Reshaping a minibinder against a cyanobacterial putative restriction endonuclease domain

Our starting design is an 86-residue minibinder that lays one strand alongside a strand of its target and rests a helix against a target helix. The target is a putative restriction endonuclease domain-containing protein from Cyanobacteriota.

Target: MIQAQAEPKLYSFDEFISWYPENSQVRYELHDGVIIEMPKPKGKHSNLTGALIEQLLIIIRQMGKGGIWTIPRESIVKPKRQQSGYEPDIIVLNQEVLGAEPRWESESIIQNPDSVKLIVEVVSTNWRDDYYNKLQVRPVAN

Starting binder: MLRIFIKDDDTVSIEPVNDDGDELVVSSDSVLVITVPDAPDISNEFLVELIKRYAVLANGGKLPPKLKNLTISREGDKVTLNYGKQ

Each reported effect rests on a model's assessment of a predicted interface, so structures and outcomes alike are computed, not measured.

On the binder's third strand, Val31, Val33 and Thr35 make backbone hydrogen bonds with the target's Val123, Glu121 and Ile119. The binder's helix, from Phe46 to Leu57, covers a largely hydrophobic target surface that includes Leu52, Leu56 and Ile59. Between strand and helix, a binder loop meets the target's Trp69 and Lys117. Each step changes the parent, the best design so far, and is compared with it.

1. What happens with Glu23→Arg + Asp41→Glu, both in loops? Prediction: the design ranks worse. Position 23 had no steady contact; arginine forms salt bridges with the target's Glu29 and Glu121 but sits near the like charge of Arg128. Glu41 keeps the salt bridge to the target's Lys117 and adds packing on Trp69. The pose shifts, however, and binder Asp29 loses its bridge to target Lys44, which may offset the gains.

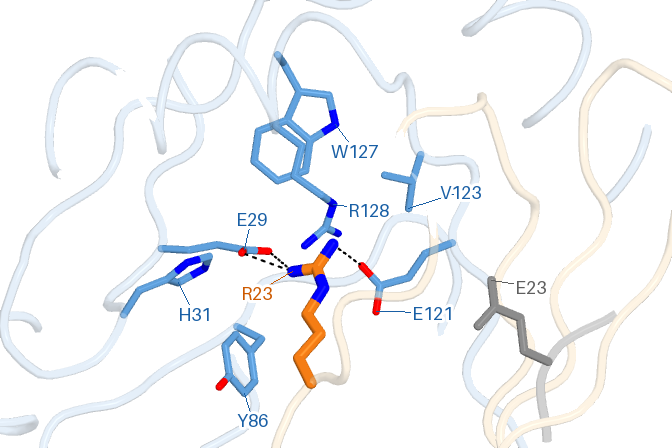
Glu23→Arg near target Glu29, Glu121 and Arg128, with the old binder laid onto the new pose, the old side chain gray, the new one orange and target residues blue. In every panel, a dashed line is a polar contact in that particular model; only those that persist from model to model count as bonds in the text.

2. How does Ile42→Thr + Leu50→Phe + Arg53→Leu fare? Prediction: affinity falls sharply, and the model cannot place the binder with confidence. In the parent, Ile42 packs on the target's Trp69 and Lys117, Leu50 on Leu52 and Leu56, and Arg53 hydrogen-bonds to Gln55. Leucine cannot make that side-chain bond, though any of the three changes could be responsible.

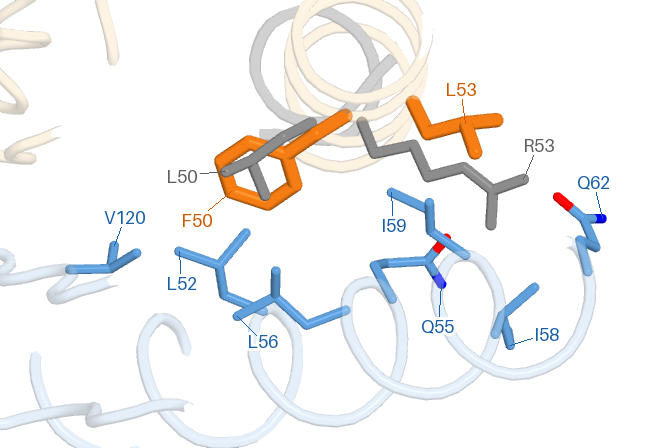
Leu50→Phe + Arg53→Leu, laid onto the parent's pose, near target Leu52, Gln55 and Leu56.

3. What follows from Asp29→Trp + Thr35→Gly + Ile42→Glu? Prediction: binding is much weaker, with no reliable pose. Tryptophan cannot replace Asp29's salt bridge to the target's Lys44. Glycine removes a side chain that packed on target Ile119 and may loosen the strand, while glutamate brings charge to a packing position.

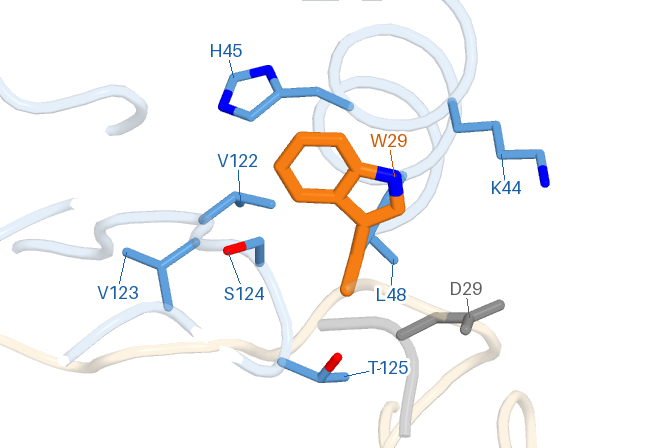
Asp29→Trp near target Lys44 and Thr125.

4. And Met1→Tyr + Phe5→Met + Thr35→Leu, all on strands? Prediction: the binder is less likely to bind, by the model, and its placement is uncertain. The original residues pack on the target's Asn142, Tyr132 and Ile119, respectively. Threonine's branched side chain favors strands, so losing it may matter, but the changes cannot be separated.

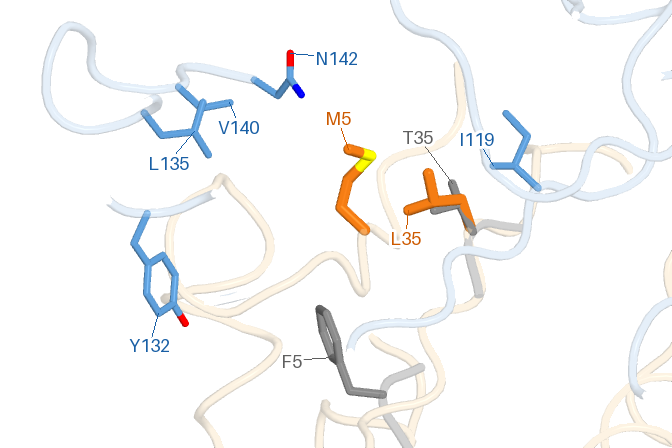
Thr35→Leu + Phe5→Met near target Ile119 and Tyr132.

5. Where does Met1→Val + Val33→Ser + Pro37→Asn leave us? Prediction: it ranks worse and yields no trustworthy pose. Met1 touched the target's Asn142, Val33 paired with Glu121, and Pro37 packed on Val116 and Lys117. Serine may support the strand less well than valine, and polar asparagine may suit the Val116 surface poorly.

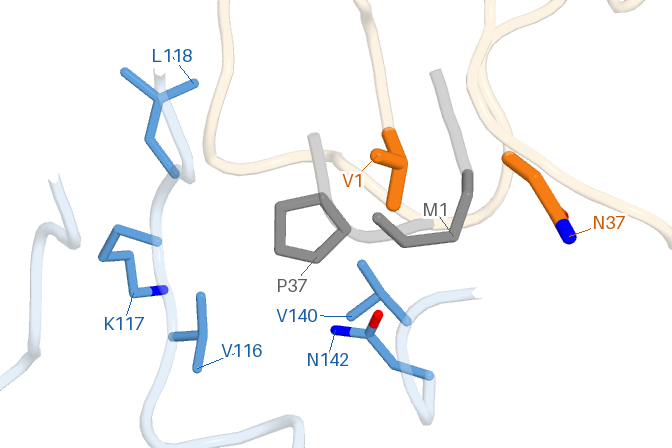
Pro37→Asn + Met1→Val, laid onto the parent's pose, near target Val116, Lys117 and Asn142.

6. What about the larger side chains of Thr35→Leu + Pro37→Trp + Ile42→Trp? Prediction: affinity falls steeply, and no dependable complex emerges. All three positions already lie against the target, between them touching Ile119, Val116, Lys117 and Trp69. Two added indole rings may be more than this region can hold.

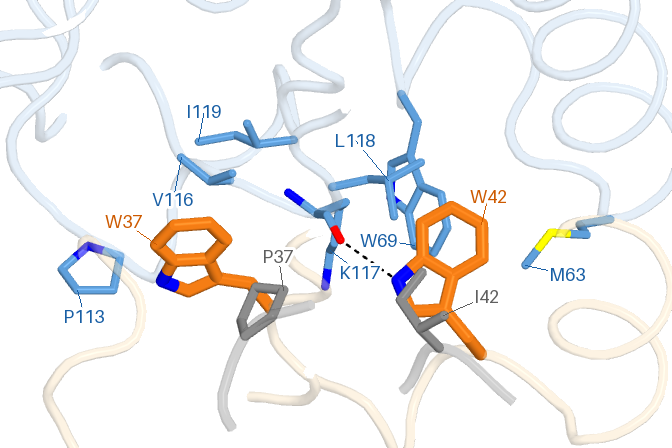
Pro37→Trp + Ile42→Trp near target Trp69, Val116 and Lys117.

7. How does the model treat Glu23→Leu + Ile42→Leu + Tyr54→Glu? Prediction: the design ranks far worse, without a settled pose. Glu23 had no steady partner, and leucine at 42 keeps the hydrophobic character that met the target's Trp69. Tyr54 packed on target Leu52, so swapping its ring for a charge is a plausible, unproven cause.

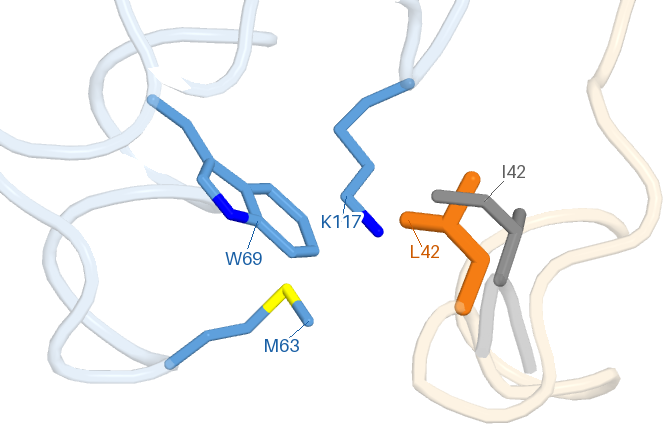
Ile42→Leu near target Met63, Trp69 and Lys117.

8. What comes of Ser30→Asn + Thr35→Pro + Leu57→Val? Prediction: binding is weaker, and the pose is unresolved. Ser30 hydrogen-bonded to the target's Thr125, and Leu57 packed on Leu48, Ala51 and Leu52. Proline lacks a backbone amide hydrogen, so at position 35 it probably disrupts the pairing with target Ile119.

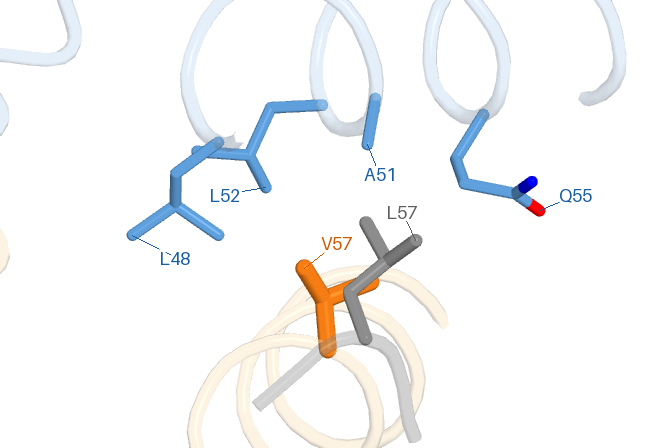
Leu57→Val near target Leu48, Ala51 and Leu52.

9. What is the effect of Ser28→Asp + Val31→Leu + Leu50→Gly? Prediction: the design is far less likely to bind, and the model finds no convincing placement. Ser28 hydrogen-bonded to the target's Thr125, and Val31 paired with Val123. Glycine removes Leu50's packing on target Leu52 and Leu56 and tends to destabilize helices, making it a reasonable suspect.

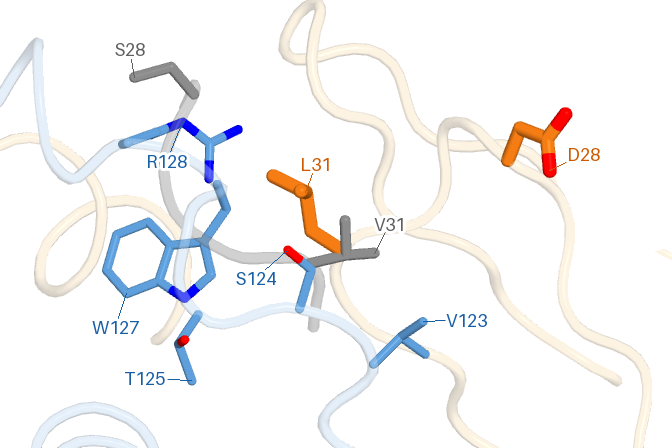
Val31→Leu + Ser28→Asp near target Val123, Thr125 and Arg128.

10. What if three acidic loop residues change, in Asp8→Trp + Asp20→Ile + Glu23→Gln? Prediction: affinity rises greatly, and this becomes the parent. None of the three had a steady contact. Now Trp8 packs on the target's Tyr132 and Ile20 on Val77, Gln111, Pro113 and Val116, while Gln23 stays free. The pose shifts, bringing binder Ile6 and Asp10 onto target Trp127, although Asp29 loses its salt bridge and Phe46 some packing. New hydrophobic burial may explain the gain, as may the reduced negative charge.

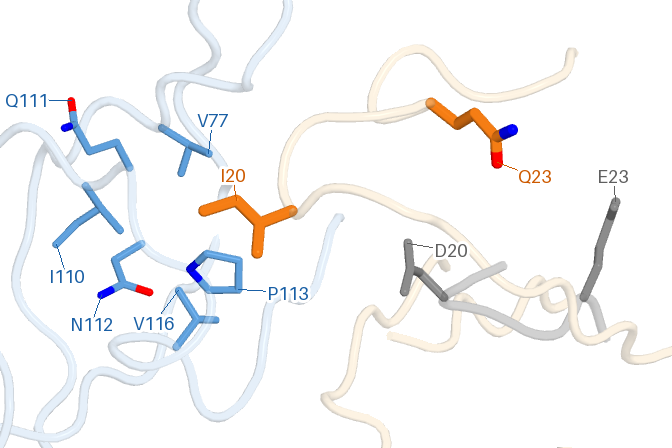
Asp20→Ile + Glu23→Gln, with the old binder laid onto the new pose, near target Val77, Pro113 and Val116.

11. How does Asp9→Trp + Ile34→Trp + Ile42→Val compare? Prediction: binding is much weaker. The binder adopts a different pose. Trp9, like the aspartate before it, finds no steady partner, and Val42 still packs on the target's Trp69, adding Lys117. Ile34 sat on target Leu118 and Val120, whereas Trp34 only grazes Leu118 and Ile119, suggesting that the ring fits poorly beside the paired strands.

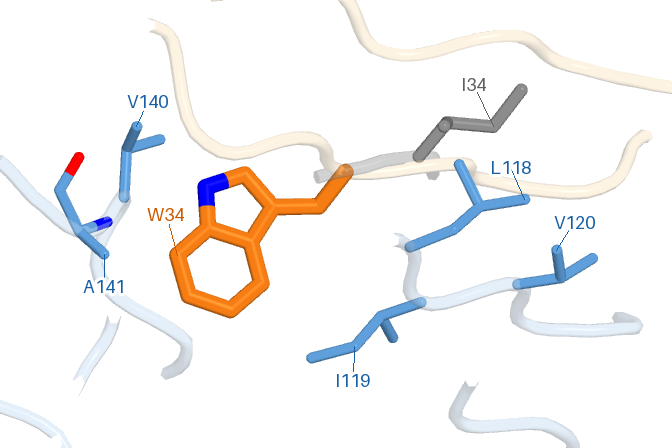
Ile34→Trp near target Leu118, Ile119 and Val120.

12. What does Gln23→Arg + Ser30→Thr + Asp41→Glu do? Prediction: it ranks better, and all three changes carry forward. Arg23 now brushes the target's Gln82 and Tyr86, Thr30 grazes Val123 as serine did, and Glu41 keeps aspartate's contacts with Trp69 and Lys117. Elsewhere, binder Trp8 gains target Trp127 and Phe46 regains Met63, while a few other contacts lapse. The local contacts explain little. Arg23 and Glu41 ranked worse together in step 1, so their value seems to depend on context.

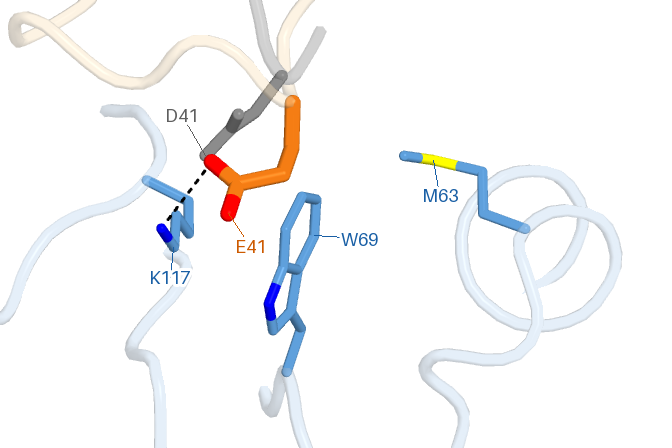
Asp41→Glu near target Met63, Trp69 and Lys117.

13. What should we expect from Ile20→Asp + Ser28→Glu + Leu57→Ile? Prediction: affinity rises, giving a new parent. Asp20 gives up packing on the target's Val77 and Pro113 and merely skims Lys80. Glu28 lightly touches target Arg128 instead of Pro139, and Ile57 keeps Ala51 but loses Leu48 and Leu52. The pose shifts, and binder Ala39 meets target Lys117. Acids near basic residues might help, but the contacts do not account for the gain. Ile20 is evidently dispensable here.

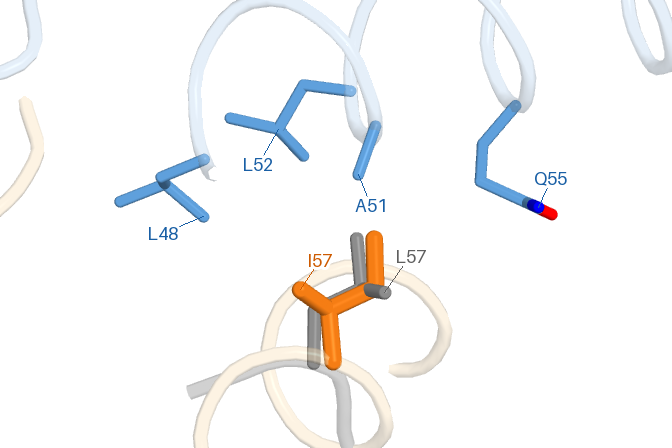
Leu57→Ile near target Leu48, Ala51 and Leu52.

14. Now, what about Glu28→Ser + Ala39→Ile + Ile57→Leu? Prediction: the design ranks worse, so the parent stands. Leu57 recovers the target's Leu48 and Leu52. Ser28 trades a faint contact with target Arg128 for one with Asn126, and Ile39 loses alanine's packing on Lys117. Fuller packing at position 57 does not ensure a better rank.

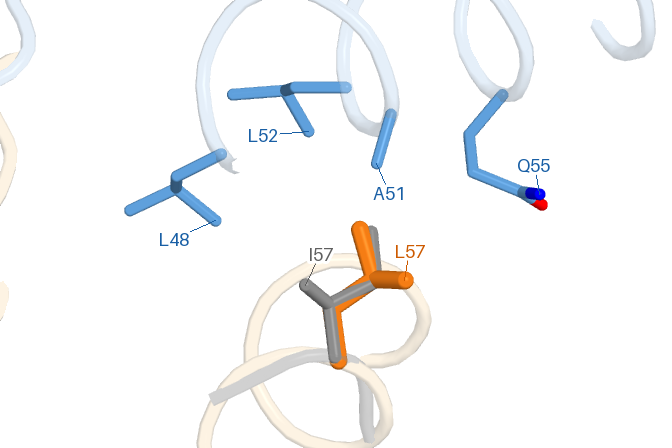
Ile57→Leu near target Leu48, Ala51 and Leu52.

15. How does the loop after the third strand respond to Pro37→Val + Glu41→Ala? Prediction: binding is stronger, and both changes are kept. Proline packed on the target's Val116; valine adds Pro113 and a backbone hydrogen bond with Lys117. Binder Asp38 also bonds to that lysine's backbone, so replacing proline plausibly lets the strand pairing extend. Ala41 still packs on target Trp69 but loses the Lys117 salt bridge. Farther away, binder Trp8 gains a hydrogen bond to target Arg128, and Asp19 a salt bridge to Lys80.

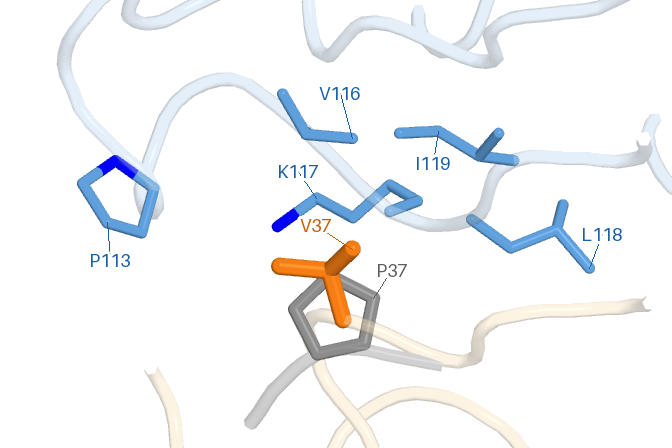
Pro37→Val near target Pro113, Val116 and Lys117.

16. What happens under Trp8→Ile + Val26→Phe + Val37→Phe? Prediction: affinity falls a long way. Phe37 retains valine's contacts and adds the target's Leu118 and Ile119. But Ile8 loses target Trp127 and Arg128, Phe26 loses Val123, and the shifted pose breaks binder Asp19's bridge to Lys80. This fits an anchoring role for Trp8, without isolating it.

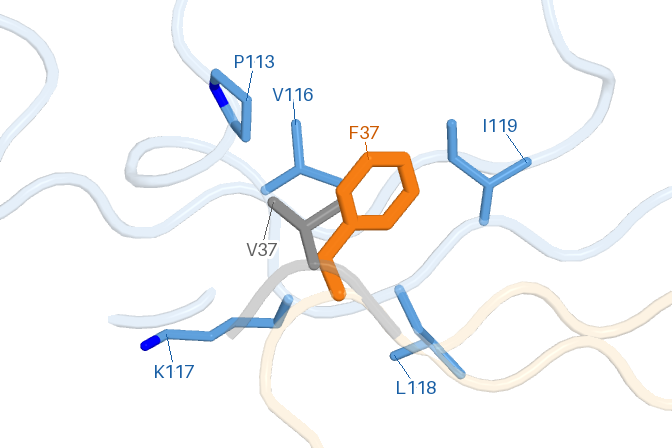
Val37→Phe near target Pro113, Val116, Leu118 and Ile119.

17. How does Lys7→Glu + Ile34→Arg + Arg53→His rank? Prediction: far worse, with no credible pose. Lys7 hydrogen-bonded to the target's Asn142, Ile34 packed on Val120, and Arg53 bonded to Gln55 while lying against Ile59. Arginine at 34 would put charge against a hydrophobic surface, and histidine at 53 may lack the reach of the original.

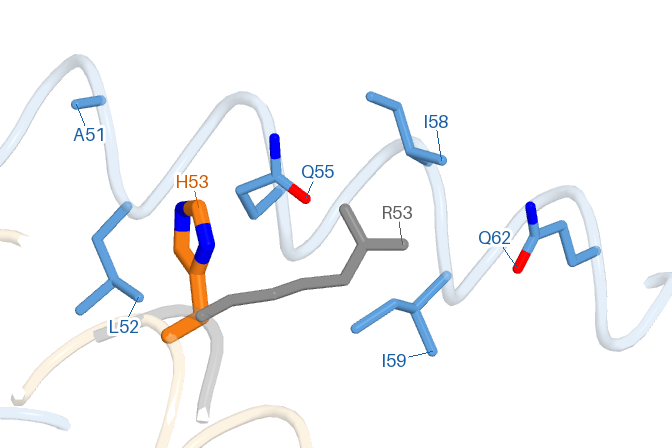
Arg53→His near target Gln55 and Ile59.

18. What is the result of Arg23→Met + Ser27→Asn + Glu49→Ala? Prediction: affinity is about the same, and the parent stays. Met23 packs on the target's Arg81 without arginine's like charge, position 27 remains free, and Ala49 keeps only a trace of glutamate's contact with Ile59. Binder Arg53 exchanges its bond to target Gln55 for a salt bridge with Glu54. Small gains and losses may cancel.

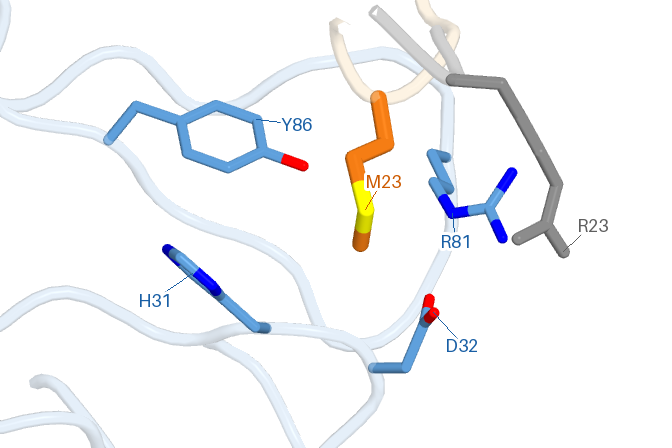
Arg23→Met near target Arg81 and Tyr86.

19. And the conservative set Arg23→Lys + Ile34→Val + Ile42→Leu? Prediction: the ranking is essentially unchanged, so the parent is retained. Lys23 packs on the target's Pro139 instead of Arg81. Val34 keeps target Val120, and Leu42 keeps Trp69, Lys117 and Leu118. Similar aliphatic shapes appear interchangeable here, which suggests that Leu42 was not the main problem in step 7.

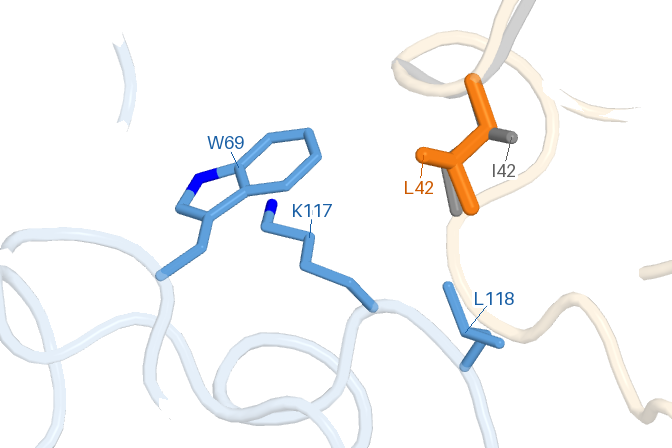
Ile42→Leu near target Trp69, Lys117 and Leu118.

The best design overall comes from step 15. It ranks far better than the start, has a confidently predicted interface, and carries Asp8→Trp + Glu23→Arg + Ser28→Glu + Ser30→Thr + Pro37→Val + Asp41→Ala + Leu57→Ile.

Final binder: MLRIFIKWDDTVSIEPVNDDGDRLVVSEDTVLVITVVDAPAISNEFLVELIKRYAVIANGGKLPPKLKNLTISREGDKVTLNYGKQ

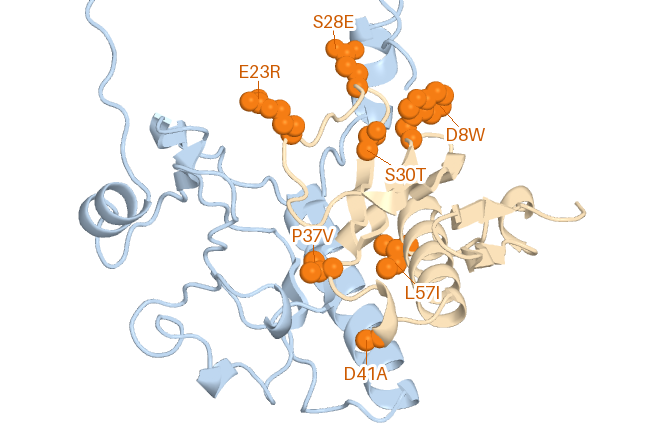
The whole final complex, with the target pale blue, the binder pale orange and side chains that differ from the start as orange spheres.

What does this target want? Since changes came in groups, each preference is an inference. The predictions favor a binder strand pairing with the target from Val123 to Lys117, through binder positions 31, 33, 35, 37 and 38. That pairing is best served by branched side chains, including valine at 37, with isoleucine or valine at 34 over target Val120. They also favor isoleucine or leucine at 42 beside target Trp69, tryptophan at 8 against Trp127, and aspartates at 19 and 38 facing Lys80 and Lys117.

On the binder's helix, the favored designs keep hydrophobic Phe46, Leu50 and Tyr54 over the target's helix, Ile57 by Ala51, and a long, polar Arg53 near Gln55. Binder positions 23, 27 and 49 look more tolerant, and 41 needs no charge. The predictions argue against glycine or proline in the pairing strand, a large ring or charge at 34 or 42, and stripping hydrophobic side chains from the helix's contact face.